# Designing an antibody Fv against CopZ

The target is the copper resistance protein CopZ from Actinomycetes.

Target sequence: MSQTRTYQVRGMTCGHCAGAVTAELEKLGGVTAVAVEVVPQGDSPVTVTSTAALTDDAVRAAVAVAGYELVGTPSL

Starting Fv, each chain numbered sequentially: VH: QVQLQQSAAELARPGASVKMSCKASGYDFTFSVLHWIKQRPGQGLEWIGYIIPYFDKTEYNQKFRDKTTLTADKSSSTAYMQLSSLTSEDSAVYYCARLSAGGRGGIYWGQGTLVTVSA VL: QAVVTQESALTTSPGETVTLTCRSSTGAAIADYDVNWVQEKPDHLFTGLIGGTSNRAPGVPARFSGSLIGDKAALTITGAQTEDEAIYFCALIHSSRWVFGGGTKLTVL

Predicted complex (target, then binder):
């Protein structure tokens, strides 16, 4: 069963940022497609298609490794 | 406030190992990347690697891959770096550091742990 | 094996504008990195100044700015002050992997 979810990612200000986010999300188990729309100075929609449900925590950690922030995640 | 409190200075002999700690507060330790950096006198800064505690995942600069082991204890929000097979080249100050997410600005630095390796 | 090059030393005077630069010898353009600038003061006191190439860290004085100029990242201090005498490092960051420049010793006389 394939699922598609869209996440909002803050901090993507450069063109190759999409590549970094895609690479880290593709390492999560079951991810088959990632689409990124970079919105400089705003939140960038990142759409993930996967064969299994992804937890928000796993996505948040992967986005953090890429260097960015999942919107709605508490951070101080 | 983001704070990174590092363990005390270490004095060690060649061939030994040391393990230092970095206790984090003021942010979501489990879901953030924590970096380690080496500074030798007169040598500038070298990136050692990172750990992301959620995945228990590490990435190393290849220069340090056989020298260092990074671990984390999520329950105590504490990261560890172990240096093995010490030589005089390992005498340095070692920092943990957190990069602000999303290009927001700046790196938060621990105060450093001095390691001295002497015969 | 990226090499990141900075001026080894620069001298300025209080009130002057000074620009420090940072360039990469890698195949990737400087615009492909998250560029960070870090200040080191005596006794290993490190302060993050700029992240995301141009974003000032909280609490950092407005005289510090980051930008791209040609194939280089730049840290500009507009109206340098005597307390700005320090060593400045750039770090080029991509996917949480870092490469530091050799550092620039800034003297303010």

Nothing here is measured in a laboratory: the structures are predicted, and each effect is judged by how a model scores the interface.

## Round 1

The changes are VH F31L, I52L and A101Y, with VL H94S. VH Phe31 packs on the target's Asp57 and Arg60, VH Ile52 on its Ala61 and Val65, and VH Ala101 on its Tyr68 and Glu69. VL His94 grazes its Ala20.

Predicted binding is about the same. VH Leu31 keeps both partners, VH Leu52 keeps only Val65, VH Tyr101 meets Gly67 and Tyr68, and VL Ser94 has no steady contact. Opposing effects may cancel.

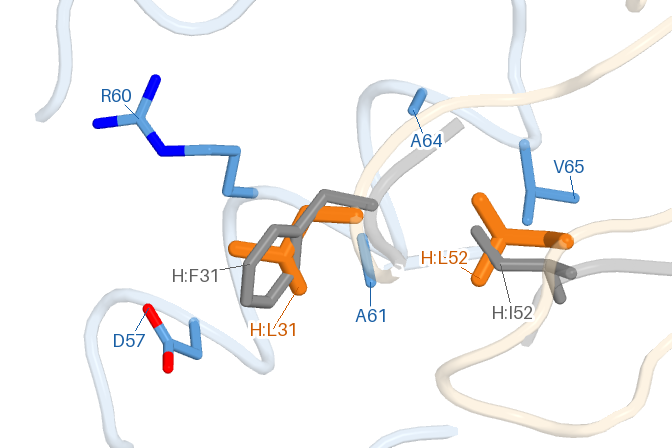
VH F31L and I52L near Asp57, Arg60, Ala61 and Val65, with old side chains gray, new ones orange and target residues blue. Each close-up shows one of several predicted models, with close polar atoms joined by dashes; the text follows the consensus of the predictions, so the two can differ.

## Round 2

VH F31Y, Y54I and G103L accompany VL D32E. VH Phe31 lies against Asp57 and Arg60 of CopZ, VH Tyr54 against Asp57, Ala58 and Ala61, and VL Asp32 against His16. VH Gly103 has no steady partner.

Computed binding holds level. VH Tyr31 adds a hydrogen bond to Asp57 and VH Leu103 reaches Thr13, but VH Ile54 retains only Asp57, VL Glu32 barely meets His16, and VH Asp28 loses its salt bridge to Arg60. The losses plausibly offset the gains.

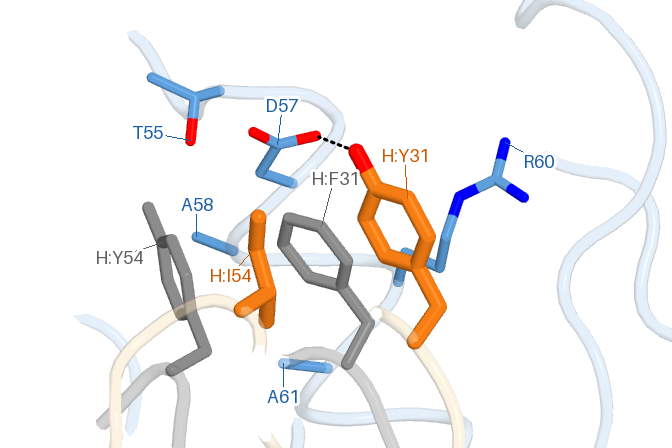
VH F31Y and Y54I beside target Asp57, Ala58, Arg60 and Ala61.

## Round 3

This round combines VH D28S, V33I and R104Y with VL Y33I. VH Asp28 pairs with target Arg60, VH Val33 packs on Val65, and VH Arg104 sits near the like-charged Arg10. VL Tyr33 makes no steady contact.

The design is predicted to bind far worse. The model cannot place it reliably, so no contacts identify the cause.

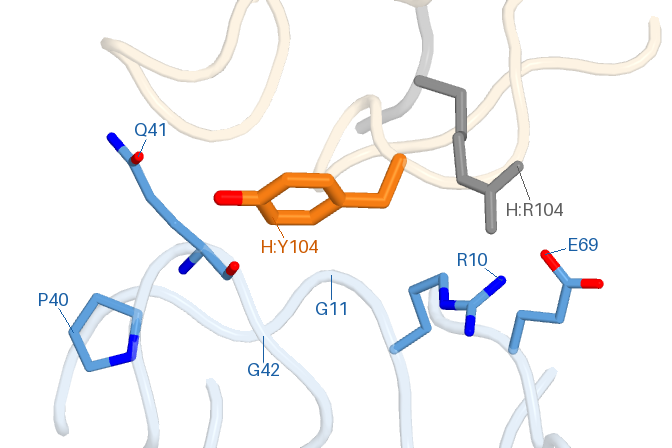
VH R104Y with target Arg10, Gly11, Gln41 and Gly42.

## Round 4

VL H94S is tested alone. The histidine, in CDR-L3, only brushes target Ala20.

The modelled interaction gets weaker. The serine has no steady partner, the pose shifts, and the VH Asp28 salt bridge is among the contacts lost. Even a peripheral residue may help position the Fv.

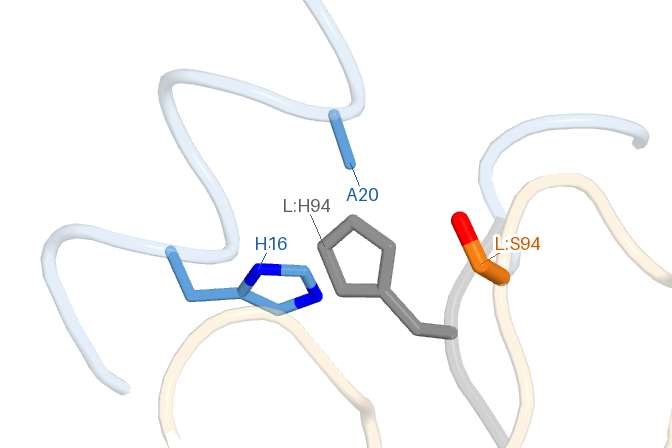
VL H94S near target His16 and Ala20.

## Round 5

VH F31L is the only change. The CDR-H1 phenylalanine rests on target Asp57 and Arg60.

Computed binding goes down sharply, and no dependable pose emerges. Since round 1 tolerates the same leucine, its effect appears to depend on the accompanying residues.

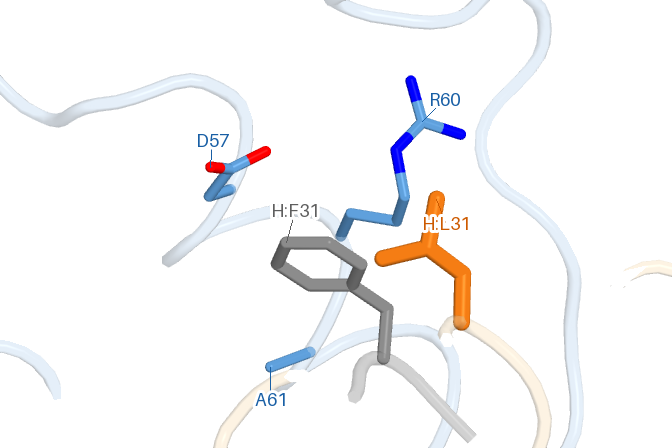
VH F31L beside target Asp57, Arg60 and Ala61.

## Round 6

VL D32N removes the charge from a CDR-L1 residue that packs on target His16.

The score hardly moves, so the starting Fv remains the best design so far. The asparagine keeps the packing and adds a hydrogen bond to His16. Such a bond may gain little if it merely replaces one to water.

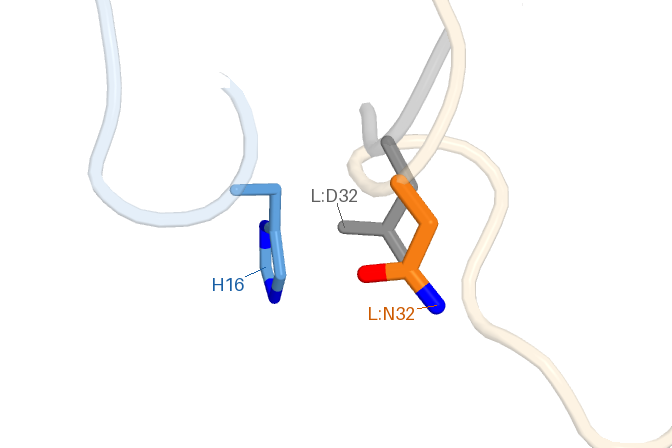
VL D32N next to target His16.

## Round 7

VH A101G removes a CDR-H3 methyl group. The alanine packs on target Tyr68 and Glu69.

The modelled interaction gets stronger, and this becomes the best design so far. The glycine only grazes Arg10 and Glu69, but its neighbours adjust: the VH Gly102 backbone trades its hydrogen bond with Gly67 for one with Glu69, and VH Arg104 packs on Gly11. Glycine's flexibility probably lets the loop settle differently against CopZ.

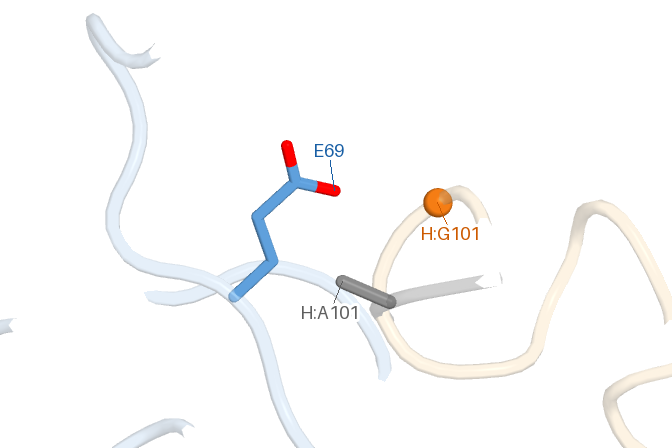
VH A101G near target Glu69, with the old binder laid onto the new pose.

## Round 8

VH V33A is paired with VL H94S. In the best design so far, VH Val33 packs on target Ala64 and Val65, and VL His94 on His16.

The result is far inferior by the score, with no trustworthy pose. Both changes shrink a contacting side chain, and H94S is already unfavorable in round 4, so the valine's share is uncertain.

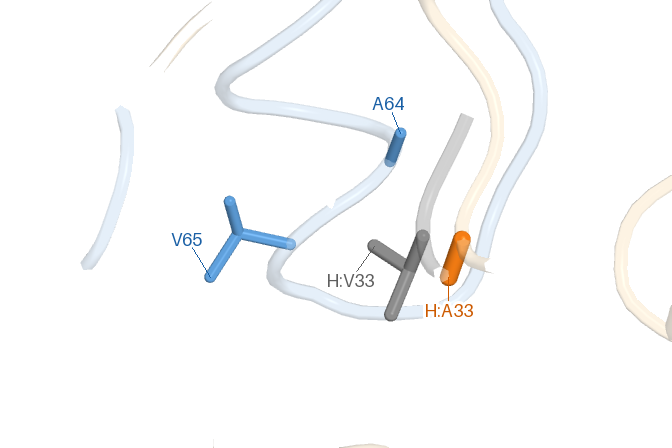
VH V33A facing target Ala64 and Val65.

## Round 9

VL S96N replaces a CDR-L3 serine that hydrogen-bonds to the backbone of target Val65.

Computed binding goes down. The asparagine bonds to the backbones of both Ala64 and Val65, but VH Val33 leaves Val65, VH Arg104 loses a bond to Gly42, and VL Asp32 leaves His16. In this setting, the extra bond seems not to repay those losses.

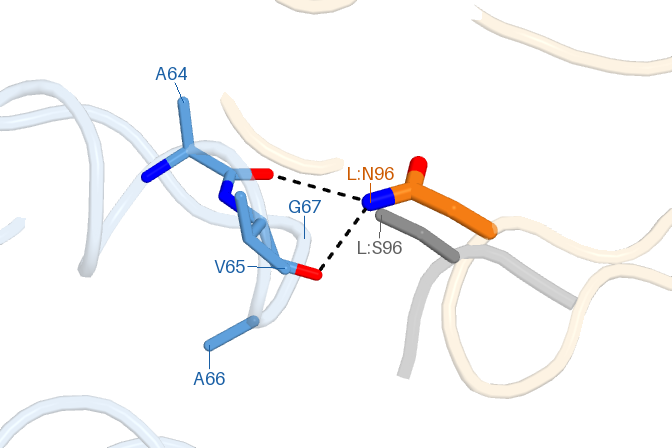
VL S96N beside target Ala64, Val65, Ala66 and Gly67.

## Round 10

VL receives D34N, H94R, S95L and S96N. VL Asp34 has no steady contact and VL His94 packs on target His16. VL Ser95 skims Ala20, Val65 and Ala66, while VL Ser96 bonds to the Val65 backbone.

This Fv is predicted to bind better, and all four changes are carried forward. VL Asn96 again bonds to Ala64 and Val65, VL Leu95 grazes Ala20, and VL Asn34 and Arg94 lack steady partners. These contacts do not explain the gain. Because S96N alone is unfavorable, the other changes presumably matter, though none is isolated.

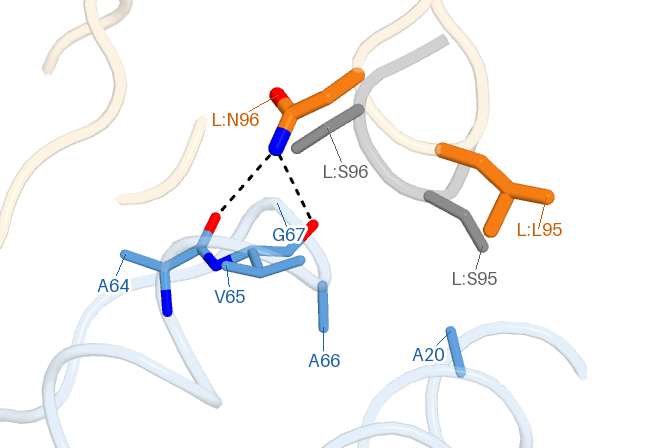
VL S96N and S95L near target Ala20, Ala64, Val65 and Gly67.

## Round 11

VH F31L and I52L are made together. VH Phe31 packs on target Asp57 and Arg60, while VH Ile52 now contacts only Val65.

Computed binding goes up, making this the best design so far. VH Leu31 keeps both partners, VH Leu52 spans Ala61 and Val65, and VL Asp32 gains Cys14, although the VH Asp28 salt bridge disappears. Leucine at VH 52 may fit this hydrophobic helix face better and accommodate leucine at VH 31, but the remodelled loops could also explain the contrast with round 5.

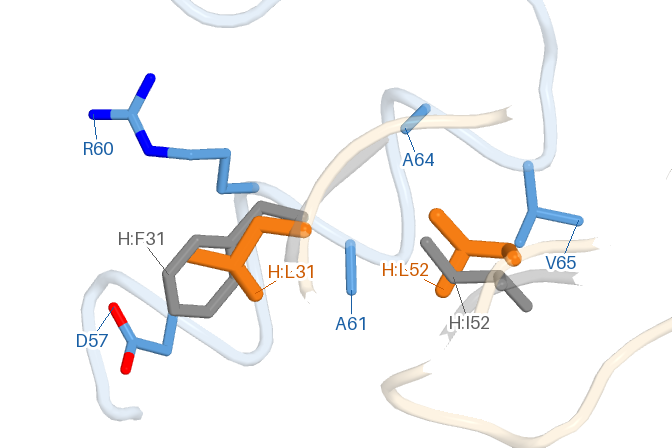
VH F31L and I52L against target Asp57, Arg60, Ala61 and Val65.

## Round 12

The changes are VH V33A and R104D, with VL R94S and L95G. VH Val33 packs on target Ala64. VH Arg104 lies against Gly11, Gln41 and Gly42 and bonds to the Met12 and Gly42 backbones. VL Arg94 skims Cys14, His16 and Tyr68, and VL Leu95 now packs on Tyr68 and bonds to it through its backbone.

The modelled interaction gets much weaker. VH Ala33 and VL Ser94 have no steady partners, VH Asp104 only brushes Arg10, and VL Gly95 loses its hold on Tyr68. Aspartate lacks arginine's reach and hydrogen-bond donors, which likely contributes.

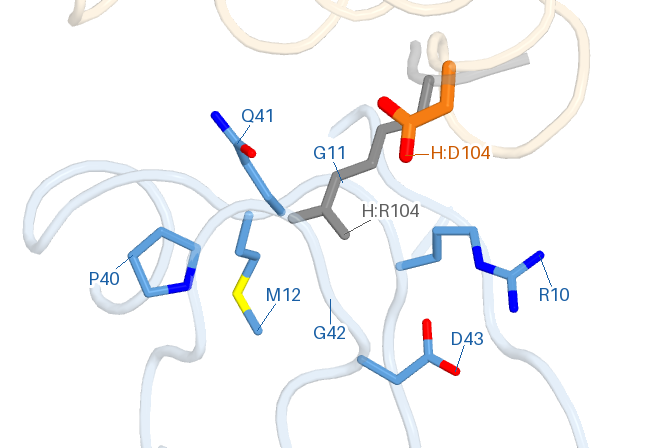
VH R104D near target Arg10, Gly11, Met12, Gln41 and Gly42.

## Round 13

VH L31G and S100D join VL Y33L and N96Q. VH Leu31 packs on target Asp57 and Arg60, VH Ser100 grazes Glu69, and VL Tyr33 grazes Thr13. VL Asn96 bonds to the Ala64 and Val65 backbones and packs on Gly67.

Predicted binding is far worse. The pose shifts, VH Gly31 exchanges packing for a backbone bond with Ala61, VL Leu33 has no steady contact, and VL Gln96 keeps only the Ala64 bond. VH Asp100 puts negative charge near Glu69, so repulsion may compound the lost packing.

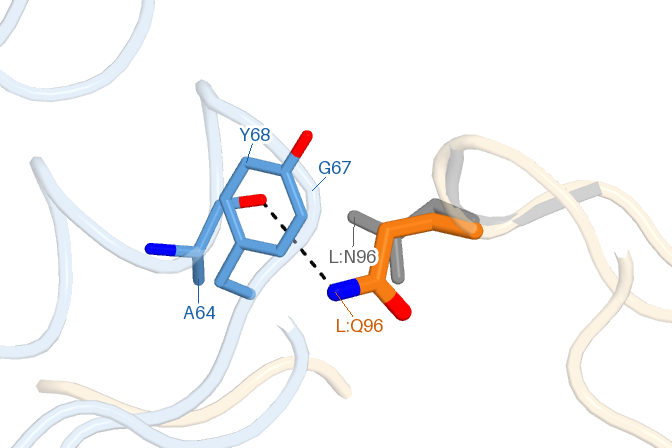
VL N96Q near target Ala64, Gly67 and Tyr68, with the old binder laid onto the new pose.

## Round 14

VH L31Y and Y54V come with VL D32E and Y33W. VH Leu31 rests on target Asp57 and Arg60, and VH Tyr54 on Asp57, Ala58 and Ala61. VL Asp32 packs on Cys14 and makes a backbone bond to Thr13, which VL Tyr33 brushes.

By the score, this design is far inferior. VH Tyr31 bonds to Asp57 and the VH Asp28 salt bridge returns, but VH Val54 keeps only Asp57, and VH Leu52 and Phe55 leave Val65. VL Glu32 merely grazes His16, and VL Trp33 has no steady partner. Similar changes are neutral in round 2, suggesting that this later interface relies more on the contacts removed.

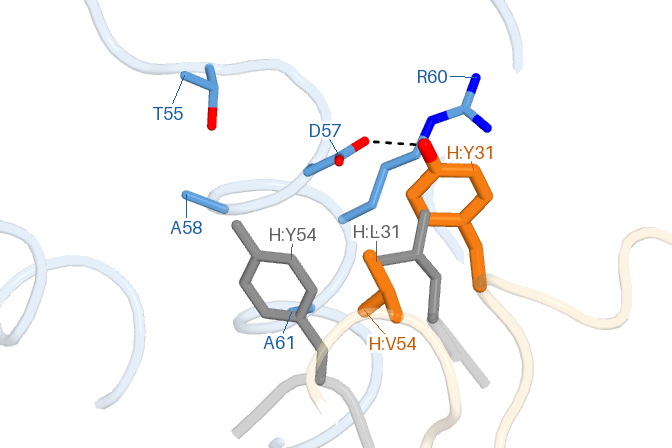
VH L31Y and Y54V beside target Asp57, Ala58, Arg60 and Ala61.

## Round 15

VH L52Y, Y54F and R104Q are combined with VL Y33L. VH Leu52 and Tyr54 cover the target helix between Asp57 and Val65, VH Arg104 holds the loops around Met12 and Gly42, and VL Tyr33 skims Thr13.

Computed binding drops steeply, leaving no credible pose. Crowding at VH 52 or loss of the arginine's bonds could be responsible, but the effects cannot be separated.

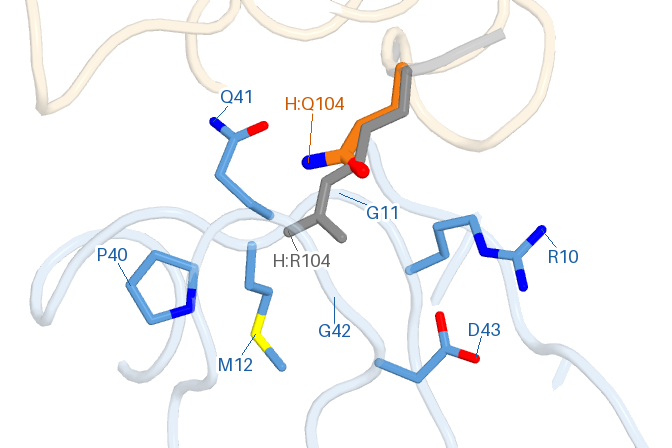
VH R104Q near target Gly11, Met12, Gln41 and Gly42.

## What the predictions favor

The best design overall comes from round 11 and carries VH F31L, I52L and A101G with VL D34N, H94R, S95L and S96N. It is predicted to bind far better than the starting Fv, with a confidently modelled interface.

Final sequences: VH: QVQLQQSAAELARPGASVKMSCKASGYDFTLSVLHWIKQRPGQGLEWIGYILPYFDKTEYNQKFRDKTTLTADKSSSTAYMQLSSLTSEDSAVYYCARLSGGGRGGIYWGQGTLVTVSA VL: QAVVTQESALTTSPGETVTLTCRSSTGAAIADYNVNWVQEKPDHLFTGLIGGTSNRAPGVPARFSGSLIGDKAALTITGAQTEDEAIYFCALIRLNRWVFGGGTKLTVL

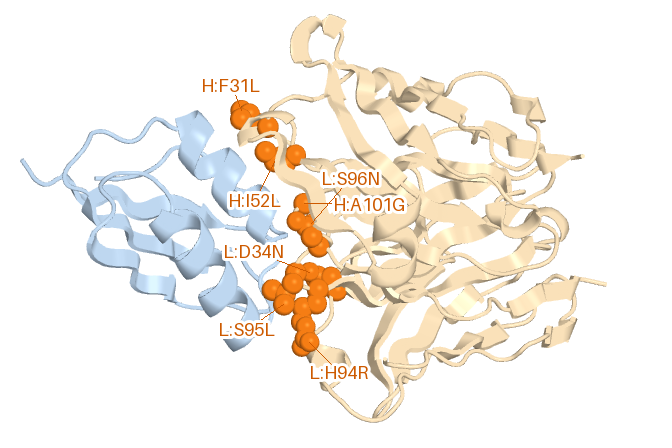
The final complex, with the target pale blue, the binder pale orange and side chains that differ from the start as orange spheres.

On the CopZ helix from Asp57 to Val65, the predictions favor hydrophobic and aromatic cover, supplied by VH Leu31, Val33, Leu52, Tyr54 and Phe55. The two leucines are supported only as a pair. At the helix end, VL Asn96 bonds to the target backbone and VL Leu95 packs on Tyr68, within a CDR-L3 changed as a set.

The target's loops appear to want flexibility and hydrogen-bond partners. Glycine at VH 101, beside Glu69, is the only change that improves the prediction on its own. VH Arg104 reaches the Met12 and Gly42 backbones, while VL Asp32 and Asn34 engage Thr13 and Gly11.

The predictions discourage shrinking VH Val33, replacing VH Arg104 or VL Tyr33, and placing an acid near Glu69, although all of this evidence comes from combined changes. They also disfavor serine at VL 94, and VH F31L or VL S96N made without their companions.